Engineer: A tryptophan in one of the target's loops stands out at this site. The target is a DUF4326 domain-containing protein from Streptomyces, or possibly one domain of it.

Target sequence: MSQTRIQRKRTPGWRLADATTNPLGAVIVSRPSRFGNPFTIKDAIEAEWSDPHSACAEMYGEWLRVGTEGGWFNETYRIGKQAFDRRRVLADLHLLRGKDLACTCPLDKPCHADVLLKLANQPEGVA

Starting nanobody: QVQLVETGGGLVQAGGSLRLSCVASGGISRRDDFGWFRQAPGKERDFVAGIILSYGFTYYQDSVKGRFTISRDNAKNTVYLQMNSLKPEDTAVYYCKALIYESRTMSDPYDVWGRGTLVTVSS

Modelled complex:
Amino acid sequence: MSQTRIQRKRTPGWRLADATTNPLGAVIVSRPSRFGNPFTIKDAIEAEWSDPHSACAEMYGEWLRVGTEGGWFNETYRIGKQAFDRRRVLADLHLLRGKDLACTCPLDKPCHADVLLKLANQPEGVA
Amino acid sequence: QVQLVETGGGLVQAGGSLRLSCVASGGISRRDDFGWFRQAPGKERDFVAGIILSYGFTYYQDSVKGRFTISRDNAKNTVYLQMNSLKPEDTAVYYCKALIYESRTMSDPYDVWGRGTLVTVSS
């Protein structure tokens, strides 16, 4: 598999097209994208998780895997004006298949983009 | 080991309000998740409201949205359910449930249930 994570920079002049060599291209999956993670690093730090980046990525993965089963997760979360809808993400995973995924997280840290890379490139889709 | 005790139940007329309390022995971690469930006579236990404390996300069953509010007070190790505009169909035993992340990681969380508190709403 050639698809990988890319770190999105917010510096002037940074462009997604310059950051990828994947012939299928790349997709930005950080907020405000529909593929953004509603479980923020800031909140995880304030909650004193031992590894905030891991906690956010794992919570994102569990949200997509479990949904409303057991009553812990909502199908949709809002941050400001933006809505993050689990069902929309799962339905749109095919748009990410084979592509590099860009997020602002450092590449040496866990990220919800790792979850999306795995789910989007499965033969069977999301279980 | 965390134990949950619910209080604040009782008899109230339709249109009234009650505030349920769930006190967690051993304290509330900033990472634990809490929920309220209810069981009416002859029915299954149903989800009512929940909060994911790490991220401050709340979730409500449709039938209670706008009437019930879940909240917390870390200084008192307590999670609340404020119930307004109560209806006879809200009559049930209300249970607090916690998902405890003892390791400060998402590995091996465990569930804890309270013993319940009865709410009776008369018409």

Analyst: That is the target's Trp49, which all three of the nanobody's CDR loops reach. Numbering runs sequentially along each chain, not by an antibody scheme. Every structure and outcome here is a computed prediction about the interface, not a measurement.

Engineer: Replacements are all in the binder. What does p.Tyr55Phe do in CDR2, where the tyrosine lies against the target's Phe39, Asp43, Ala44, Cys56 and Met59?

Analyst: Predicted affinity rises, making this the running best. Phenylalanine keeps those neighbours, and binder Tyr59 gains contact with target Gly71. The pocket is mostly nonpolar, so shedding a hydroxyl with no hydrogen-bond partner probably helps.

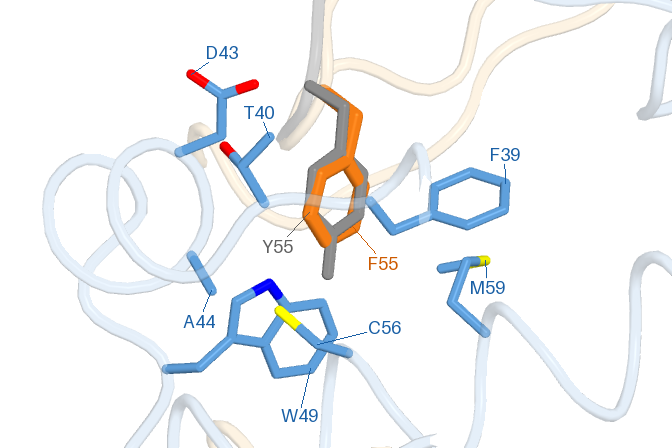
Replacement p.Tyr55Phe, with the old side chain gray, the new one orange, and target residues including Phe39, Cys56 and Met59 blue. These views use one predicted model apiece and draw its polar contacts as dashes; the description keeps to bonds found in a majority of the models.

Engineer: And p.Thr105Asp in CDR3? The threonine only grazes target Trp49 and Ser50.

Analyst: It lowers predicted affinity. Aspartate is equally peripheral, but binder Arg31 loses its hydrogen bond to the target's Glu48 backbone. Added negative charge may suit this acidic site poorly.

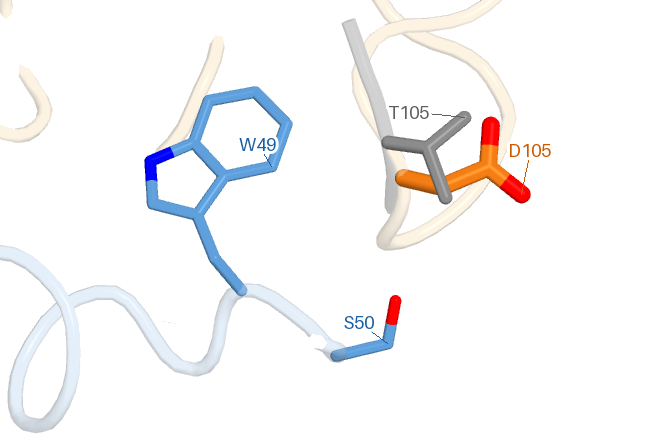
Replacement p.Thr105Asp beside target Trp49 and Ser50.

Engineer: Next door, Met106 rests on target Trp49, Ala55, Glu58 and Met59. How does p.Met106Pro fare?

Analyst: Predicted affinity falls. Proline no longer reaches Met59, and binder Arg31 loses its hold on target Ala47 and Glu48. A short, rigid residue probably fills this space less well and constrains the loop.

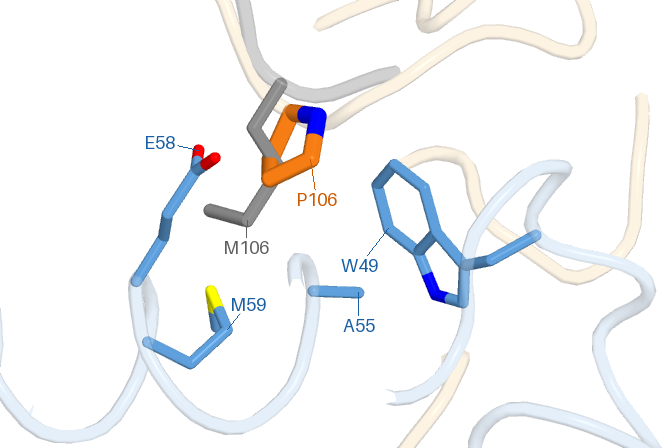
Replacement p.Met106Pro with target Trp49, Ala55, Glu58 and Met59.

Engineer: Binder Ser54 touches target Trp49 and hydrogen-bonds to it. What about p.Ser54Tyr?

Analyst: Predicted affinity falls sharply, and no reliable bound arrangement emerges. There is probably too little room for a ring where the serine fits.

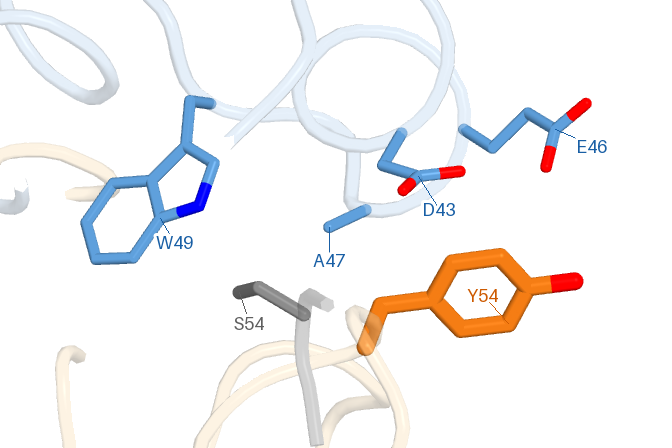
Replacement p.Ser54Tyr among target Asp43, Glu46, Ala47 and Trp49.

Engineer: Take p.Ser54Ala + p.Phe57Tyr. Besides that serine, it changes a ring lying on target Pro38, Phe39 and Tyr77.

Analyst: The pair brings predicted affinity down. Tyr57 keeps the ring contacts and hydrogen-bonds to the Pro38 backbone, but Ala54 cannot bond to Trp49, and binder Arg31 loses contacts too. The missing serine hydroxyl is a plausible cause, though neither replacement is isolated.

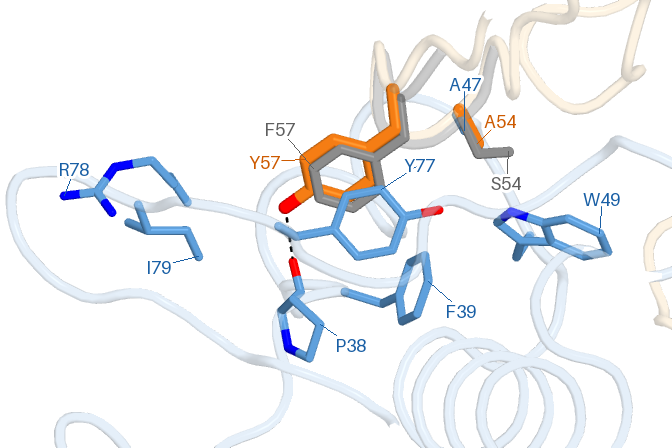
Replacements p.Ser54Ala + p.Phe57Tyr near target Pro38, Phe39, Trp49 and Tyr77.

Engineer: In CDR1, Asp33 sits against target Trp72. What comes of p.Asp33Asn?

Analyst: A rise in predicted affinity, so Asn33 joins Phe55 in the running best. Asparagine keeps the contact, and binder Ile52 now meets Trp72 as well. A neutral amide is probably easier to bury against an indole than a carboxylate is.

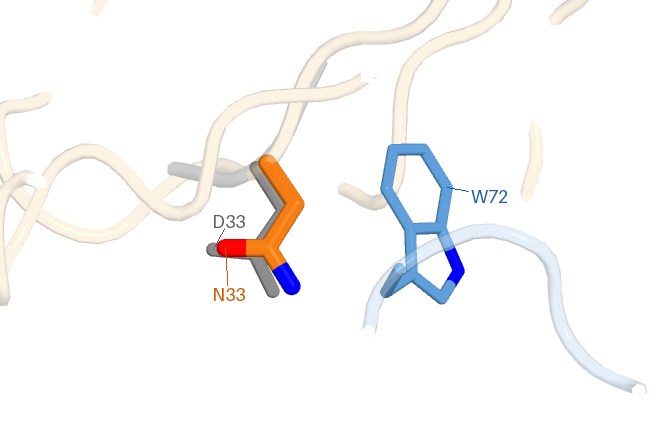
Replacement p.Asp33Asn against target Trp72.

Engineer: How about p.Phe57His + p.Thr105Ser? Phe57 covers target Pro38, Phe39 and Tyr77, while Thr105 skims Trp49 and Ser50.

Analyst: This candidate's predicted affinity falls. His57 trades packing against Pro38 for a hydrogen bond to its backbone, and Ser105 stays marginal. Binder Arg104 exchanges a bond to the target's Glu48 backbone for a salt bridge and gains contact with Trp49. The smaller, more polar histidine may cover its hydrophobic patch poorly, but the replacements come together.

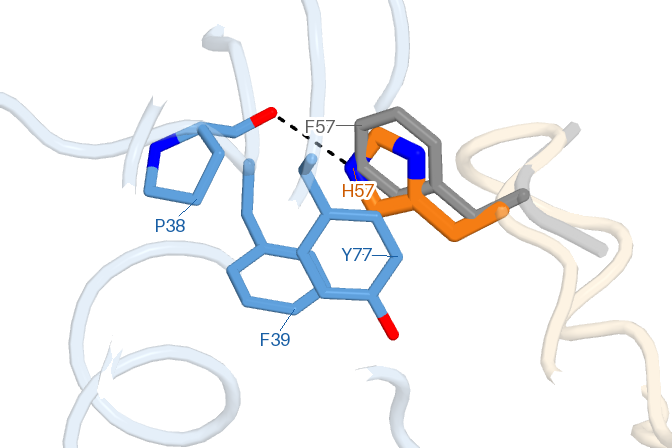
Replacement p.Phe57His with target Pro38, Phe39 and Tyr77.

Engineer: Consider p.Leu99Tyr + p.Arg104Met. Leu99 touches target Trp72. Arg104 lies along target Glu48, bonding to its backbone, and uses its own backbone to bond to Ser50.

Analyst: Predicted affinity drops steeply. Tyr99 still meets Trp72 and Met104 retains the Ser50 bonds, but the Glu48 contacts vanish, and binder Arg31 stops packing against target Ala47. Losing a positive charge beside glutamate could explain it, as could extra bulk at 99.

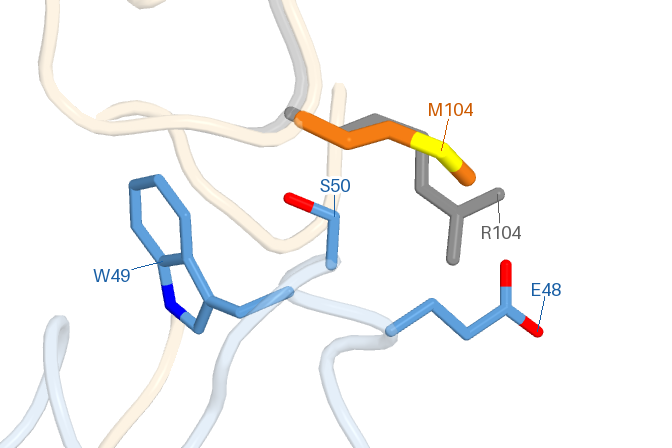
Replacement p.Arg104Met beside target Glu48, Trp49 and Ser50.

Engineer: What of p.Ser54Ala + p.Phe57His, changing both the serine bonded to target Trp49 and the ring on Pro38, Phe39 and Tyr77?

Analyst: There is a large fall in predicted affinity. Ala54 makes only glancing contact, His57 loses Pro38 with no hydrogen bond in return, and binder Ile52 leaves target Trp72. Weakening two CDR2 anchors at once probably compounds the cost.

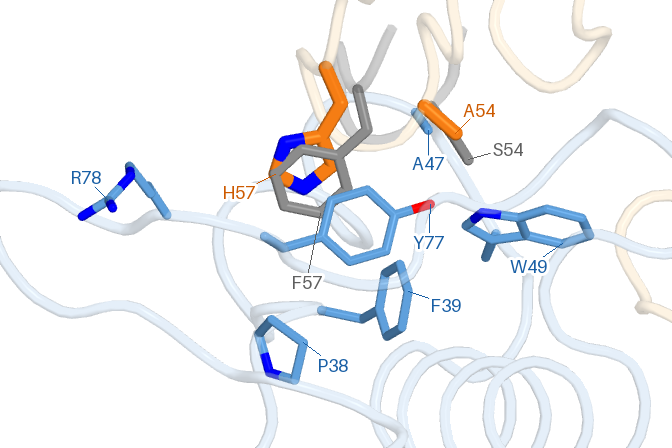
Replacements p.Ser54Ala + p.Phe57His near target Pro38, Phe39, Trp49 and Tyr77.

Engineer: Phe55 occupies the pocket of target Phe39, Asp43, Ala44, Cys56 and Met59. What happens with p.Phe55Lys?

Analyst: Predicted affinity falls a long way, and the nanobody cannot be placed with confidence. Despite nearby Asp43, this pocket seems to favor a nonpolar ring over a buried charge.

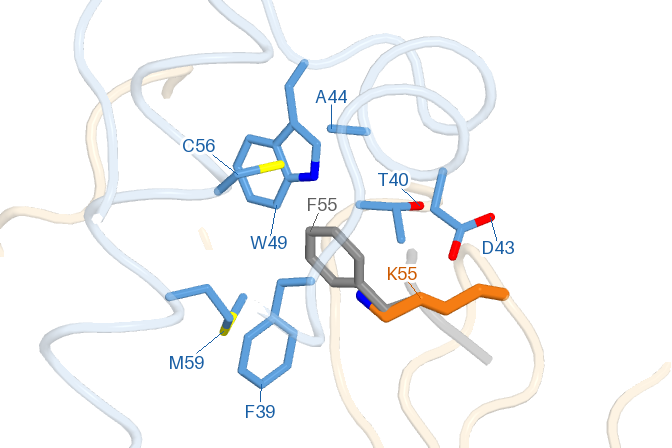
Replacement p.Phe55Lys laid onto the earlier design's pose, with target Phe39, Asp43, Cys56 and Met59.

Engineer: And p.Tyr101Leu, where the CDR3 tyrosine leans on target Trp49?

Analyst: It sends predicted affinity far down, leaving the binding pose uncertain. Leucine is hydrophobic, but presumably cannot replace a broad aromatic surface against the indole.

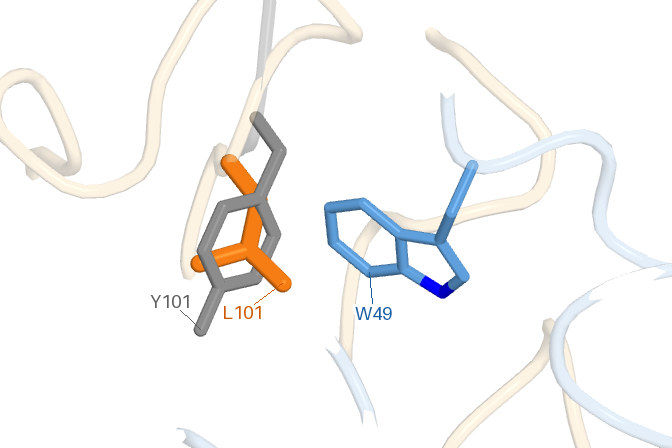
Replacement p.Tyr101Leu laid onto the earlier design's pose, beside target Trp49.

Engineer: In p.Phe34Leu + p.Thr105Val, both old residues are at the margins, Phe34 by target Trp72 and Thr105 by Trp49 and Ser50. What results?

Analyst: Predicted affinity rises, and both enter the running best. The new side chains remain marginal, so their own contacts don't explain it. Elsewhere, binder Phe47 reaches target Trp72, the Thr58 backbone bonds to target Asn74, and Arg104 forms a salt bridge with target Glu48. Binder Tyr59 lets go of target Thr68, Phe73 and Asn74. The loops may be settling differently, with neither replacement clearly responsible.

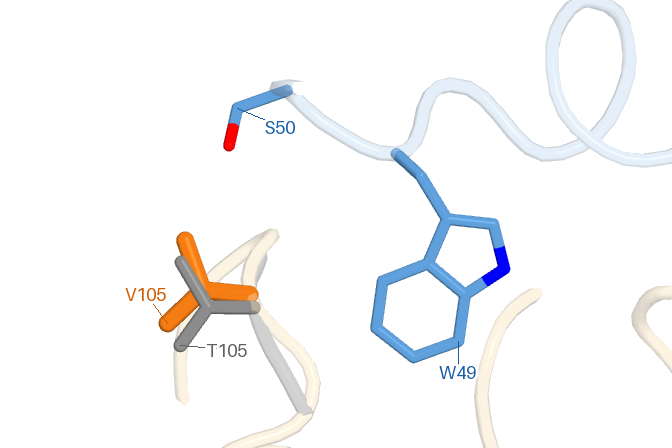
Replacement p.Thr105Val near target Trp49 and Ser50.

Engineer: That leaves binder Tyr59 on target Gly71. How does p.Tyr59Phe compare?

Analyst: Predicted affinity falls markedly. Phe59 adds contact with target Thr68, Phe73 and Asn74, yet binder Phe47 and Ile52 both lose Trp72. The ring may shift at the expense of more valuable packing. Removing a hydroxyl, helpful at 55, does not carry over here.

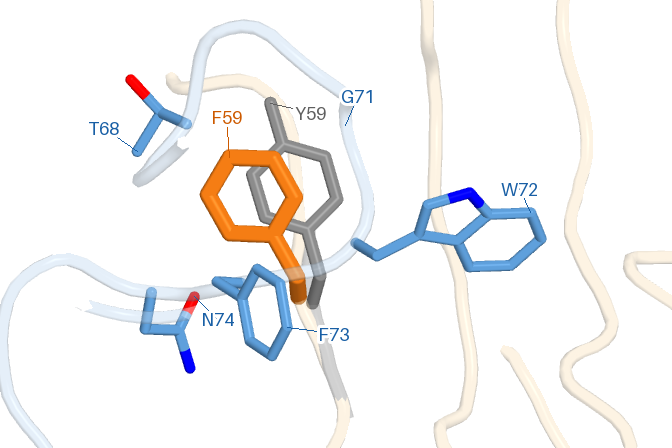
Replacement p.Tyr59Phe among target Thr68, Gly71, Trp72, Phe73 and Asn74.

Engineer: What about p.Ser54Ala + p.Met106Pro? Both old residues touch target Trp49, and the methionine also reaches Ala55, Glu58 and Met59.

Analyst: The fall in predicted affinity is large, with no dependable model of the complex. Proline is already unfavorable alone, and removing the serine's hydrogen bond probably loosens the hold on Trp49 further.

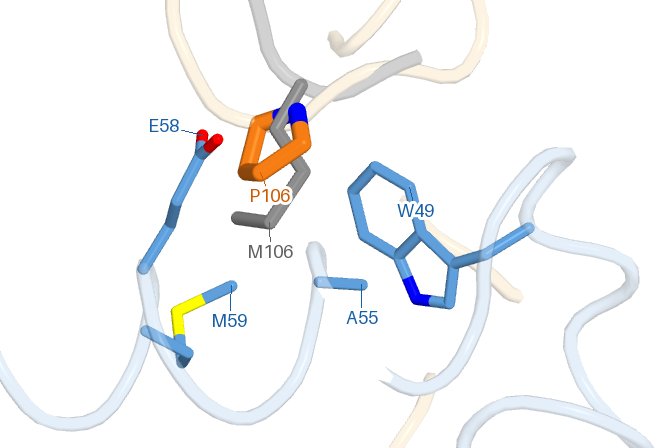
Replacement p.Met106Pro with target Trp49, Ala55, Glu58 and Met59.

Engineer: And p.Val105Ser, where valine just brushes target Trp49 and Ser50?

Analyst: Predicted affinity holds about steady, and the running best keeps valine. Serine is similarly peripheral, while binder Arg31 regains its bond to the target's Glu48 backbone. This position seems tolerant of small neutral residues, which hints that Leu34 and His57 matter more in their respective pairs.

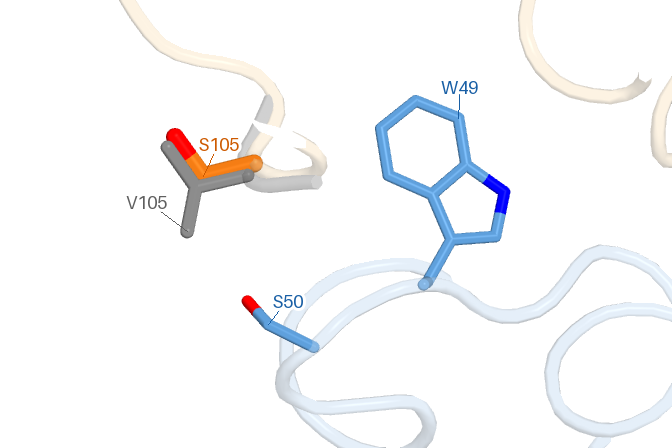
Replacement p.Val105Ser beside target Trp49 and Ser50.

Engineer: Which design comes out best overall?

Analyst: The one carrying p.Asp33Asn + p.Phe34Leu + p.Tyr55Phe + p.Thr105Val. Its predicted affinity is far above the start's, and its interface is modelled with confidence.

Final nanobody: QVQLVETGGGLVQAGGSLRLSCVASGGISRRDNLGWFRQAPGKERDFVAGIILSFGFTYYQDSVKGRFTISRDNAKNTVYLQMNSLKPEDTAVYYCKALIYESRVMSDPYDVWGRGTLVTVSS

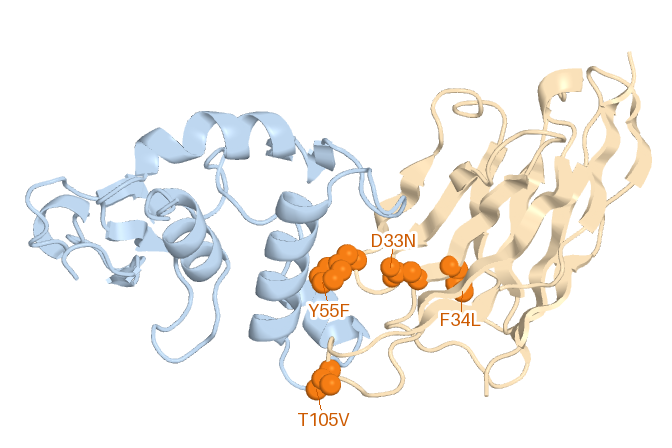
The final complex, with the target pale blue, the binder pale orange and side chains that differ from the start as orange spheres.

Engineer: So what does this target want from a binder?

Analyst: The predictions favor enclosing both its tryptophans. Around target Trp49, that means a small hydrogen-bonding Ser54, an aromatic Tyr101 and a long, flexible Met106. Around target Trp72, it means neutral Asn33 alongside Phe47, Ile52, Lys97 and Leu99, with tyrosine retained at 59.

They also favor nonpolar rings at binder positions 55 and 57, on either side of target Phe39, and arginines at 30, 31 and 104 along the target's acidic Glu46 to Glu48 stretch, though the evidence for Phe57 and Arg104 comes from paired replacements and Arg30 and Arg31 are never varied. They disfavor bulk at 54, lysine at 55, aspartate at 33 or 105, phenylalanine at 59, leucine at 101 and proline at 106.